Biochemist: The target is a Rap1a/Tai family immunity protein from Methylobacterium oxalidis, possibly a single domain of it.

Target sequence: MRRPLVWAVPLLLVSSVHVEAMSGNELHELCKAPSTSQRYALGLRYTLGEMSAADASGSARRSYCRAYGMKVEQAHRTVCRWLKLNPRHRHEAAGPLVGSALREIWPCAKQL

Starting binder, a minibinder: SRERARALLSSFEDLVRALPGEPELAKARAELERAVEAGDREELIEIRRLAVFALDDDATEEQDRAYQEFRRAFKAFLDSQ

Folding the sequences together gives this model.
């Protein structure tokens, strides 16, 4: 006697959604974690990564200008506060938002 | 504009009152007034930097609101120059 062929496709795999870039909402959630936590450190590292990428892209493409004595923790706190104060932008990709936040506080001379 | 200059100074005074433990910010009030009168954009931006750094990660809603009002008045003043 032939057994009926039951196709049990594991649909559990379809729950994996690939997100190309961190959103402002996701970075904002990392910002809200305690400053001693790994989640906060992950957000700090994201800010550092964006700053490093901007430095590598050359001066003509920087949206902000690093001042002497600018500390990475100050930069990240600025990003976190900017996200807190601009909820309507949080759905956007986090990378450009880091640039916008830093530009507001550390504008380039051509932007003065 | 004179109205936007007054709004900027008033919002800064409100921010100083919201941050009583920040004496360096309170001292910057006179510097802000001079920068507004001179139209000194670089000094204005430095004072905005001082203001944002006076806020802690644990800032209260009222402190954040005071900063946001200062931030709006600052933009309005600069846009009018």
């Amino acid at each position: 006697m032939r057994r009926p062929l039951v196709w049990a496709v594991p649909l559990l795999l379809v729950s994996s959604v690939h997100v190309e870039a961190m959103s402002g909402n996701e970075l904002h959630e990392l910002c809200k974690a305690p400053s001693t936590s790994q989640r906060y450190a992950l957000g700090l590292r994201y800010t550092l990564g964006e700053m490093s990428a901007a430095d590598a892209s050359g001066s003509a493409r920087r949206s902000y200008c690093r001042a002497y004595g600018m500390k990475v923790e100050q930069a990240h706190r600025t990003v976190c506060r900017w996200l807190k104060l601009n909820p309507r932008h949080r759905h956007e990709a986090a990378g450009p938002l880091v640039g916008s936040a830093l530009r507001e506080i550390w504008p380039c001379a051509k932007q003065l | 504009s004179r109205e936007r200059a007054r709004a900027l100074l008033s919002s800064f005074e409100d921010l100083v009152r919201a941050l009583p433990g920040e004496p360096e910010l309170a001292k910057a009030r006179a510097e802000l007034e001079r920068a507004v009168e001179a139209g000194d954009r670089e000094e204005l931006i430095e004072i905005r930097r001082l203001a944002v750094f006076a806020l802690d990660d644990d800032a209260t809603e009222e402190q954040d609101r005071a900063y946001q009002e200062f931030r709006r008045a600052f933009k309005a003043f600069l846009d009018s120059q």

Every structure and binding effect discussed here is a computational prediction, not a laboratory measurement. What happens to binding when the binder carries Leu55 to Glu and Arg71 to Gln? Leu55, in a loop, packs against the target's Arg81. Arg71, on helix 4, pairs its charge with the target's Glu104 and hydrogen-bonds to Asn86.

Structural biologist: Binding probably deteriorates, by a large margin, so the starting binder remains the best design so far. The model finds no reliable placement for this variant, so there are no new contacts to read. Neutral Gln cannot replace Arg71's charge pairing, which may contribute, but the two mutations can't be separated.

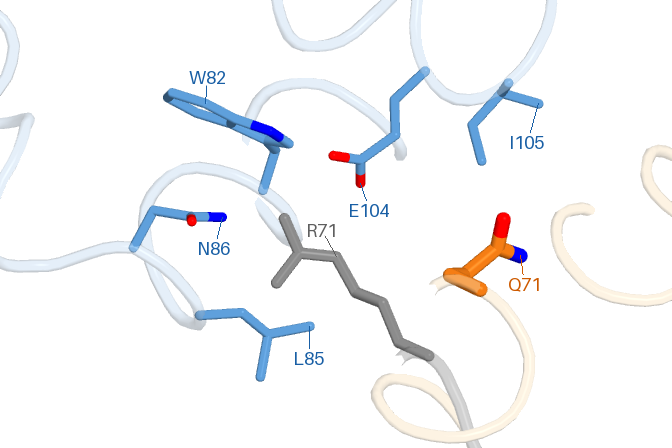
Close-up of Arg71 to Gln, with the old side chain gray, the new one orange and target residues including Asn86 and Glu104 blue. Here and below, any dashes link polar atoms that lie close in one sampled model; the description keeps to bonds found in a majority of the models.

Biochemist: Does the variant with Arg49 to Lys and Leu55 to Met gain or lose affinity? Arg49, on helix 3, hydrogen-bonds to the backbone of the target's Ile105 and lies against Ile105 and Trp106. Leu55 still contacts Arg81.

Structural biologist: It is predicted to lose a great deal of affinity, and the best design is unchanged. Again the binding pose is too uncertain to interpret. Lys keeps the positive charge but lacks Arg's broad, flat end group, so charge alone may not be enough at 49. Met55 could share the blame.

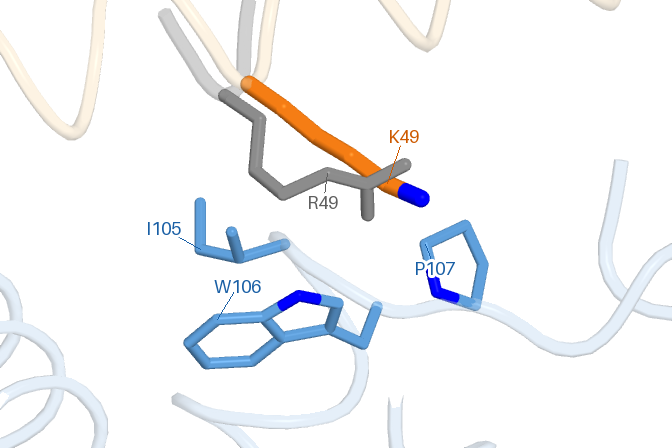
Close-up of Arg49 to Lys beside the target's Ile105, Trp106 and Pro107.

Biochemist: Do Glu31 to Arg and Ala59 to Pro weaken the interaction? Glu31, on helix 2, has no steady contact with the target. Ala59, in the loop before helix 4, only grazes Arg81 and Lys84.

Structural biologist: Yes, the model expects a weaker interaction, though not a collapse. The best design stays. Arg31 still touches nothing steadily, and Pro59 grazes only Arg81. The clearer losses are nearby on helix 4: Asp64 gives up its salt bridge with Arg81 and its packing on Lys84, and Gln68 loses its hydrogen bond to the backbone of Leu85. Rigid proline may disturb that region, but this is an inference.

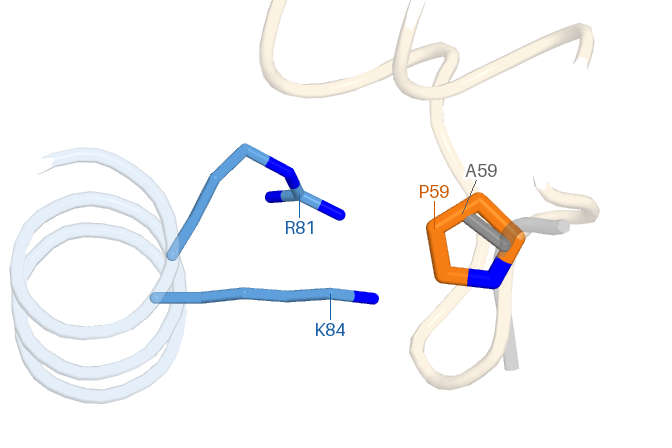
Close-up of Ala59 to Pro, with the target's Arg81 and Lys84.

Biochemist: How is binding affected by Glu42 to Tyr with Leu55 to Val? Glu42, on helix 3, rests on Leu112, the last residue of the target; Leu55 packs on Arg81.

Structural biologist: Negatively, according to the prediction, and the best design stays. Yet Tyr42 still rests on Leu112, and Val55 keeps its packing while adding a hydrogen bond from its own backbone to Arg81. The losses are on helix 4, where Asp64 no longer packs on Lys84 and Gln68 drops its bond to Leu85's backbone. Why these mutations would cause that is not evident from the contacts.

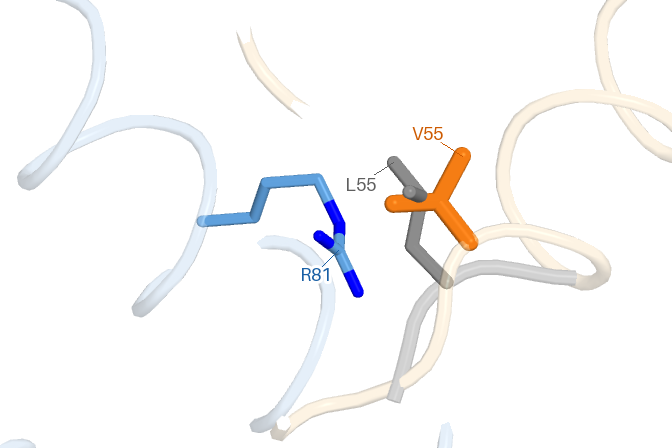
Close-up of Leu55 to Val next to the target's Arg81.

Biochemist: Do Arg48 to Met, Arg49 to Ala, Phe53 to Met and Tyr67 to Leu together reduce how well the binder holds the target? On helix 3, Arg48 bonds to the backbone of Glu104 and packs on Glu104 and Ile105, Arg49 engages Ile105 and Trp106, and Phe53 sits against Gln74 and Trp106. On helix 4, Tyr67 covers Arg81 and Leu85.

Structural biologist: Yes, the predicted hold is much reduced, and the best design stays. No trustworthy pose emerges. The variant removes two positive charges and two aromatic rings at once, a plausible cause, but no single mutation can be blamed.

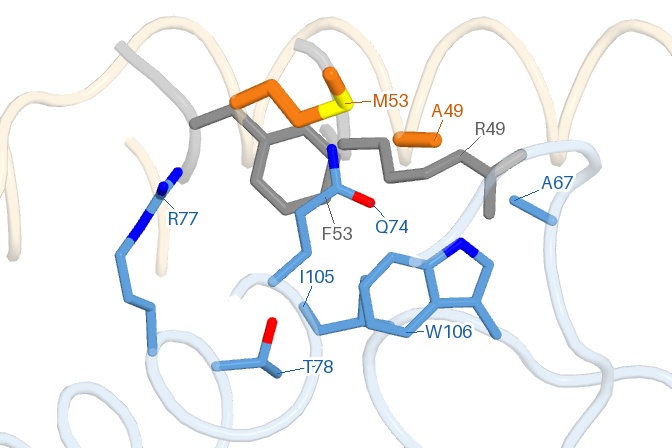
Close-up of Phe53 to Met and Arg49 to Ala, with target residues including Gln74, Ile105 and Trp106.

Biochemist: What happens to binding with Ile45 to Val and Val52 to Asn? Both lie on helix 3. Ile45 packs on the target's Pro107 and Leu112, and Val52 on Ile105.

Structural biologist: Binding probably improves, and this variant becomes the best design so far. Val45 keeps both contacts. Asn52 still packs on Ile105 and adds a hydrogen bond to Thr78, which Val's nonpolar side chain could not make. That is a likely reason, though Val45 came along too. Elsewhere Asp64 now packs on Leu85, while Glu42 leaves Leu112.

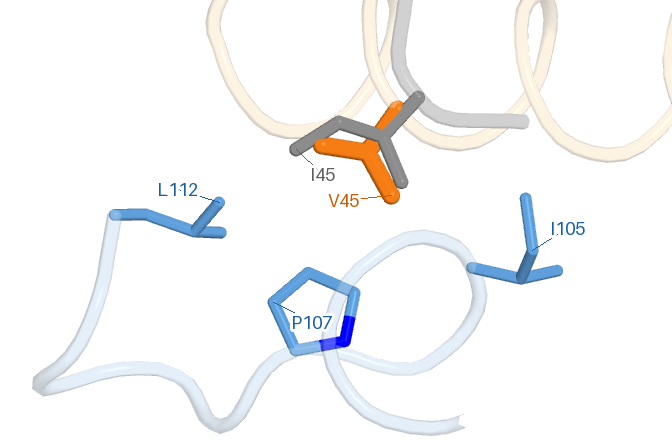
Close-up of Ile45 to Val near the target's Ile105, Pro107 and Leu112.

Biochemist: Does the variant with Arg41 to Met, Arg48 to Lys, Arg49 to Ala and Asp57 to Phe gain or lose affinity? Arg41 packs on Leu112. Arg48 now also has a salt bridge with Glu104, Arg49 still holds Ile105 and Trp106, and loop residue Asp57 forms a salt bridge with Arg77.

Structural biologist: A large loss of affinity is predicted, so the Asn52 design stays the best. The variant's pose is not dependable. Phe cannot pair with Arg77's charge, and Ala cannot replace Arg49's hydrogen bond; either could matter, as could the other two mutations.

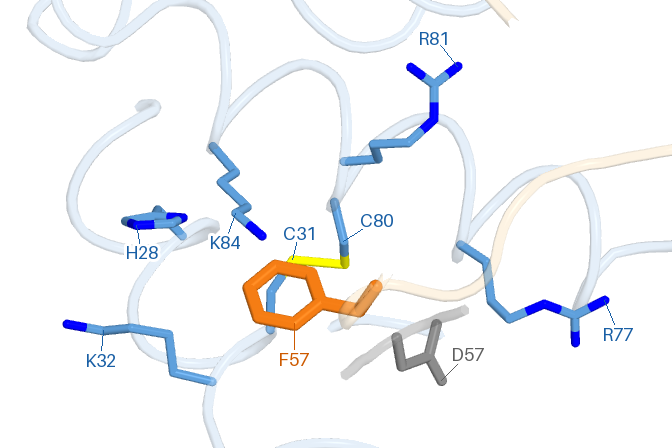
Close-up of Asp57 to Phe, with target residues including Arg77, Arg81 and Lys84.

Biochemist: Do Glu43 to Thr, on helix 3, and Leu78 to Met, on helix 4, weaken the interaction? Neither original residue has a steady contact with the target.

Structural biologist: No, the interaction is predicted to be essentially unaffected, and the best design is kept as it was. Thr43 and Met78 also make no steady contact, which fits the level result.

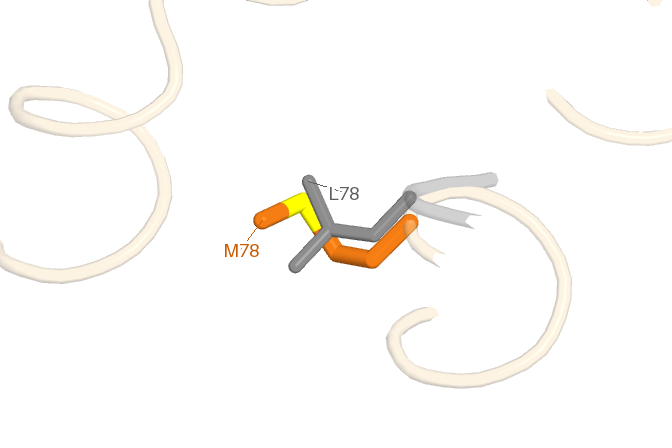
Close-up of Leu78 to Met, with no target residue close enough to be drawn.

Biochemist: How is binding affected by Asn52 to Ser, Asp56 to Gln, Asp64 to Gln and Arg71 to Asn? Asn52 bonds to Thr78 and packs on Ile105. Asp56, in the loop, offers a backbone hydrogen bond to Arg81. Asp64 pairs with Lys84 and packs on it and Leu85, and Arg71 pairs with Glu104.

Structural biologist: Very negatively, the model suggests, and the best design stays. Ser52 swaps its old contacts for a hydrogen bond to Arg81, Gln56 touches nothing steadily, and Gln64 and Asn71 merely brush Lys84 and Glu104. Binder Lys75 picks up a salt bridge with Glu104, but Arg49 comes off Trp106 and Tyr67 off Arg81. Two charged side chains became neutral, so lost charge pairing is a reasonable partial explanation.

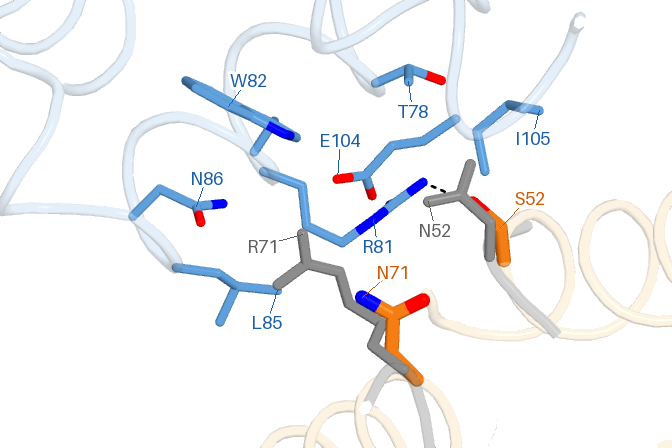
Close-up of Asn52 to Ser and Arg71 to Asn, with target residues including Thr78, Arg81, Asn86 and Glu104.

Biochemist: Do Phe53 to Ser and Leu55 to Phe reduce the binder's hold? Phe53 packs on Gln74 and Trp106. Leu55 packs on Arg81 and has backbone hydrogen bonds to Arg77 and Arg81.

Structural biologist: Yes, a much poorer hold is predicted, and the best design stands. The model cannot place this variant with confidence. Small, polar Ser offers little surface to Trp106, which probably hurts, but bulky Phe55 may hurt as well.

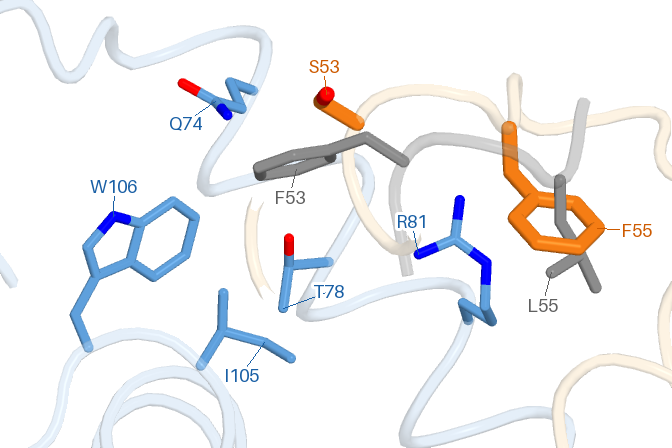
Close-up of Leu55 to Phe and Phe53 to Ser, with target residues including Gln74, Arg81 and Trp106.

Biochemist: What happens to binding with Leu55 to Val, Gln68 to Asp, Arg72 to His and Leu78 to Met? Leu55 has the contacts just described, and Gln68 bonds to Leu85's backbone. Arg72 and Leu78, also on helix 4, have no steady contact.

Structural biologist: Binding probably improves, and this variant becomes the best design so far. The contacts don't show why. Val55 keeps its packing and backbone bond to Arg81 but loses the one to Arg77. Asp68 only skims Leu85, His72 touches nothing steadily, Met78 just reaches Leu112, and Arg48 stops packing on Glu104. Val55 was also present in a weaker variant, so its effect seems to depend on its surroundings.

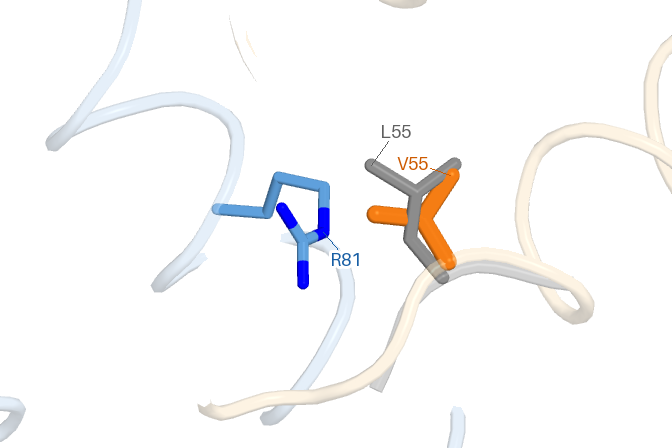
Close-up of Leu55 to Val with the target's Arg81.

Biochemist: Does the variant with Phe53 to Leu, Ala59 to Glu, Tyr67 to Phe and Arg71 to His gain or lose affinity? Phe53 covers Gln74 and Trp106, Ala59 grazes Lys84, Tyr67 packs on Arg81 and Leu85, and Arg71 engages Asn86 and Glu104.

Structural biologist: It is predicted to lose affinity heavily, leaving the Val55 design as the best. No pose can be relied on. Leu lacks Phe's aromatic ring and His is shorter than Arg, so both may fit less well, but the causes are entangled.

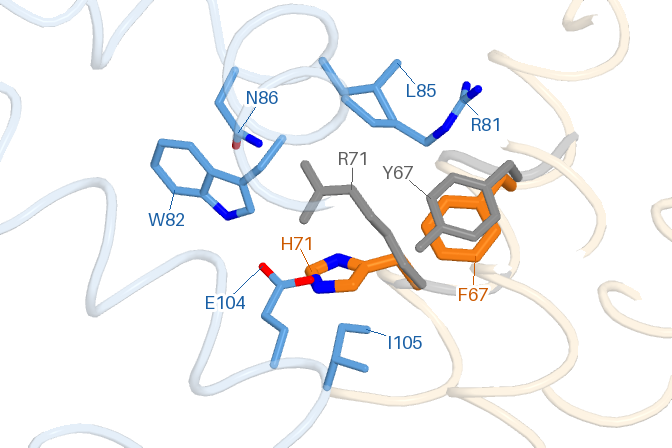
Close-up of Arg71 to His and Tyr67 to Phe, the variant laid onto the earlier design's pose, with target residues including Arg81, Leu85 and Glu104.

Biochemist: Do Val55 to Ile, Asp57 to Pro, Asp64 to Glu and Tyr67 to Gln weaken the interaction? Val55 holds Arg81, Asp57 pairs with Arg77, Asp64 pairs with Lys84, and Tyr67 covers Arg81 and Leu85.

Structural biologist: Yes, a severe weakening is predicted, and the best design remains. The variant's placement is unresolved. Pro57 cannot form Asp57's salt bridge and Gln67 has no aromatic ring, two likely handicaps. The milder-looking changes, Ile55 and Glu64, can't be cleared or blamed.

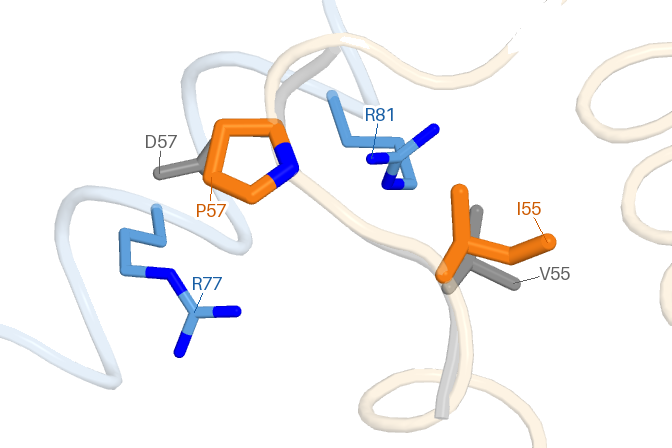
Close-up of Asp57 to Pro and Val55 to Ile, the variant laid onto the earlier design's pose, with the target's Arg77 and Arg81.

Biochemist: How is binding affected by Phe53 to Trp and Val55 to Thr? Phe53 packs on Gln74 and Trp106; Val55 packs on Arg81 and bonds to it through its backbone.

Structural biologist: Strongly negatively, by prediction, and the best design stays. Trp53 keeps both of Phe's contacts, so the contact list does not condemn it, though its larger size may not suit the site. Thr55 barely meets Arg81, the more visible loss. Arg71 now packs on Leu85, while Asp64 no longer does.

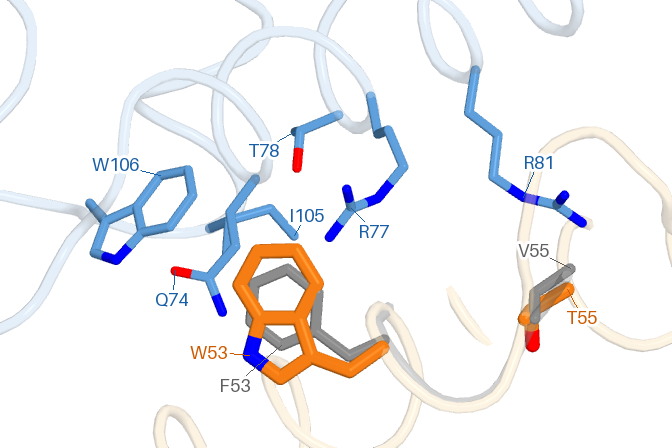
Close-up of Phe53 to Trp and Val55 to Thr, with target residues including Gln74, Arg81 and Trp106.

Biochemist: Do Arg48 to Glu, Arg49 to Ala, Asp57 to Ala and Arg71 to Lys reduce the binder's hold? Arg48 pairs with Glu104 and packs on Ile105, Arg49 holds Ile105 and Trp106, Asp57 pairs with Arg77, and Arg71 engages Asn86 and Glu104.

Structural biologist: Yes, the hold is predicted to drop sharply, and the best design is retained. The pose is again unreliable. Glu48 would bring negative charge towards negative Glu104, and Ala57 cannot pair with Arg77, so poorer charge matching is a fair inference for the group.

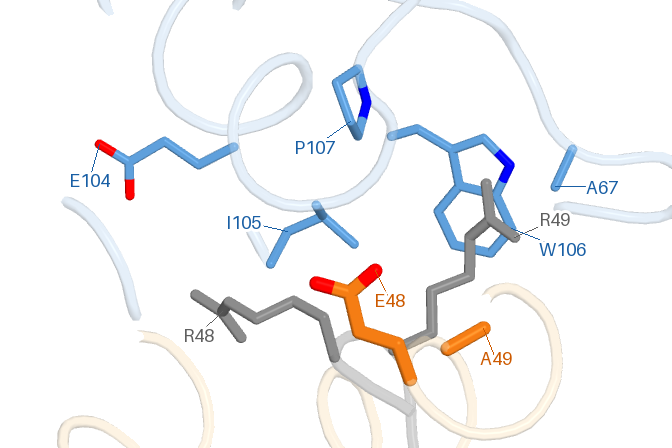
Close-up of Arg49 to Ala and Arg48 to Glu, with target residues including Glu104, Ile105 and Trp106.

Biochemist: What happens to binding with Arg41 to Lys and Asp56 to Pro? Arg41 packs on Leu112, and Asp56 has a backbone hydrogen bond to Arg81.

Structural biologist: Binding probably improves, and this variant becomes the best design so far. Lys41 keeps the Leu112 contact, while Pro56 loses the hydrogen bond and only grazes Arg81. The contacts therefore don't account for the gain. Proline may stiffen the loop, but that is a guess.

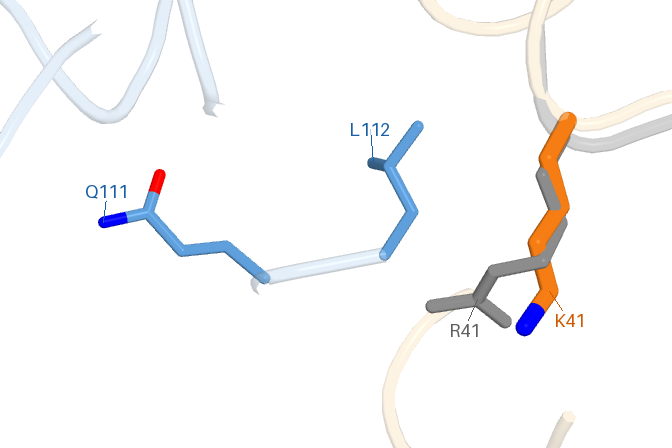
Close-up of Arg41 to Lys near the target's Gln111 and Leu112.

Biochemist: Does the variant with Lys41 to Ile, Asn52 to His, Tyr67 to Arg and Arg71 to Ala gain or lose affinity? Lys41 packs on Leu112. Asn52 now bonds to Thr78 and Arg81 and packs on Ile105. Tyr67 covers Arg81 and Leu85, and Arg71 engages Asn86 and Glu104.

Structural biologist: A large loss is predicted, so the Pro56 design stays the best. No dependable pose results. Arg67 would put positive charge near Arg81, and Ala71 gives up the pairing with Glu104; both probably hurt, with the other shares unknown.

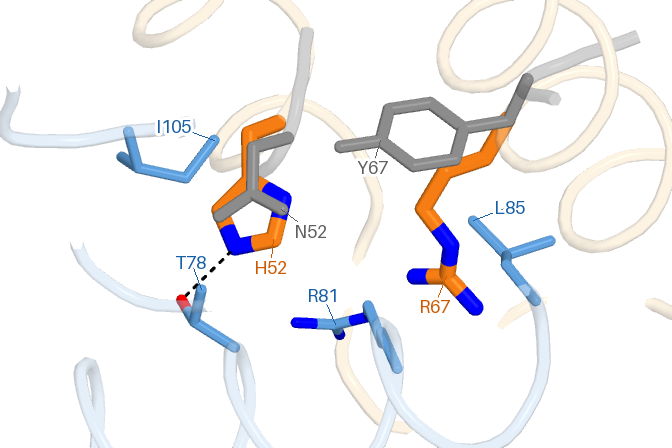
Close-up of Asn52 to His and Tyr67 to Arg, with the target's Thr78, Arg81, Leu85 and Ile105.

Biochemist: Do Arg48 to Tyr, Asn52 to Ala, Asp57 to Asn and Tyr67 to Phe weaken the interaction? Arg48 pairs with Glu104, Asn52 bonds to Thr78 and Arg81, Asp57 pairs with Arg77, and Tyr67 packs on Arg81 and Leu85.

Structural biologist: Yes, it is predicted to weaken greatly, and the best design stays. Tyr48 still packs on Ile105, Ala52 keeps only a backbone bond to Arg81, Asn57 hydrogen-bonds to Arg77 without a salt bridge, and Phe67 keeps Tyr's contacts. Phe53 gains Ile105 and Lys75 gains Glu104, but Arg49 leaves Trp106 and Asp64 leaves Leu85. The loss of two charge pairs and Asn52's side-chain bonds is the likeliest reason.

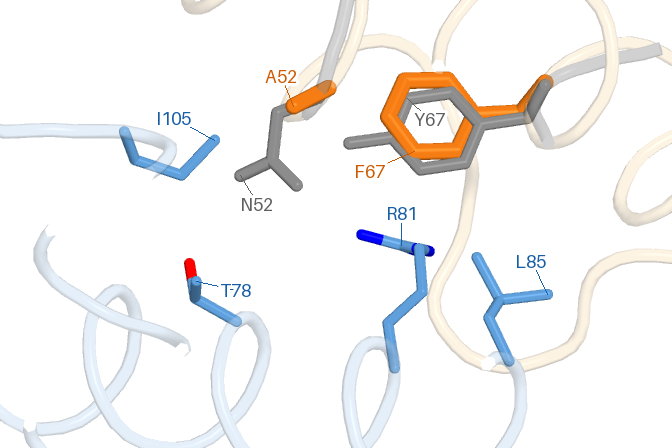
Close-up of Asn52 to Ala and Tyr67 to Phe, with the target's Thr78, Arg81, Leu85 and Ile105.

Biochemist: Which design finishes as the overall best?

Structural biologist: The one with Lys41 and Pro56, which also carries Val45, Asn52, Val55, Asp68, His72 and Met78. It is predicted to bind far better than the starting binder.

Final binder sequence: SRERARALLSSFEDLVRALPGEPELAKARAELERAVEAGDKEELVEIRRLANFAVPDDATEEQDRAYDEFRHAFKAFMDSQ

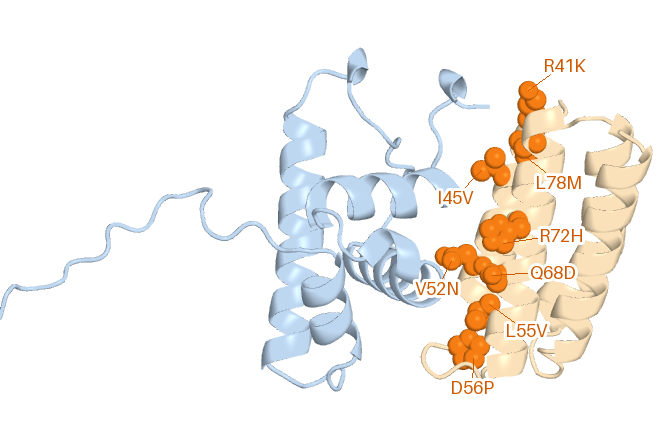
The whole final complex, with the target pale blue, the binder pale orange and the side chains that differ from the start shown as orange spheres.

Biochemist: So what does this target want from a binder?

Structural biologist: The predictions favor matching its charges. Arg48 and Arg71 face Glu104, Asp57 faces Arg77, and Asp64 faces Lys84. Every variant that changes any of these is predicted to be far worse, even with Lys at 48 or 71 or Glu at 64, though always alongside other mutations. Arg49 also looks worth keeping for Ile105 and Trp106, since neither Lys nor Ala appears in a successful variant.

Between the charges, keep Phe53 against Gln74 and Trp106, and Tyr67 over Arg81 and Leu85. Their replacements all sit in much weaker variants, but Trp53 and Phe67 kept the listed contacts, so their own cost is uncertain. Asn52 suits the spot between Thr78, Arg81 and Ile105; Ser, His and Ala all came with large predicted losses. Val is the best-supported choice at 55, beside Arg81, despite one weaker variant. Val45 and Lys41 are compatible with the Pro107 and Leu112 end.

Avoid neutralizing or reversing the paired charges, or trimming the aromatic residues. Pro56 sits in an improved variant, whereas Pro57 and Pro59 sit in weaker ones, so proline in this loop needs testing position by position. Because the mutations always came in groups, these are preferences to test singly, not settled rules.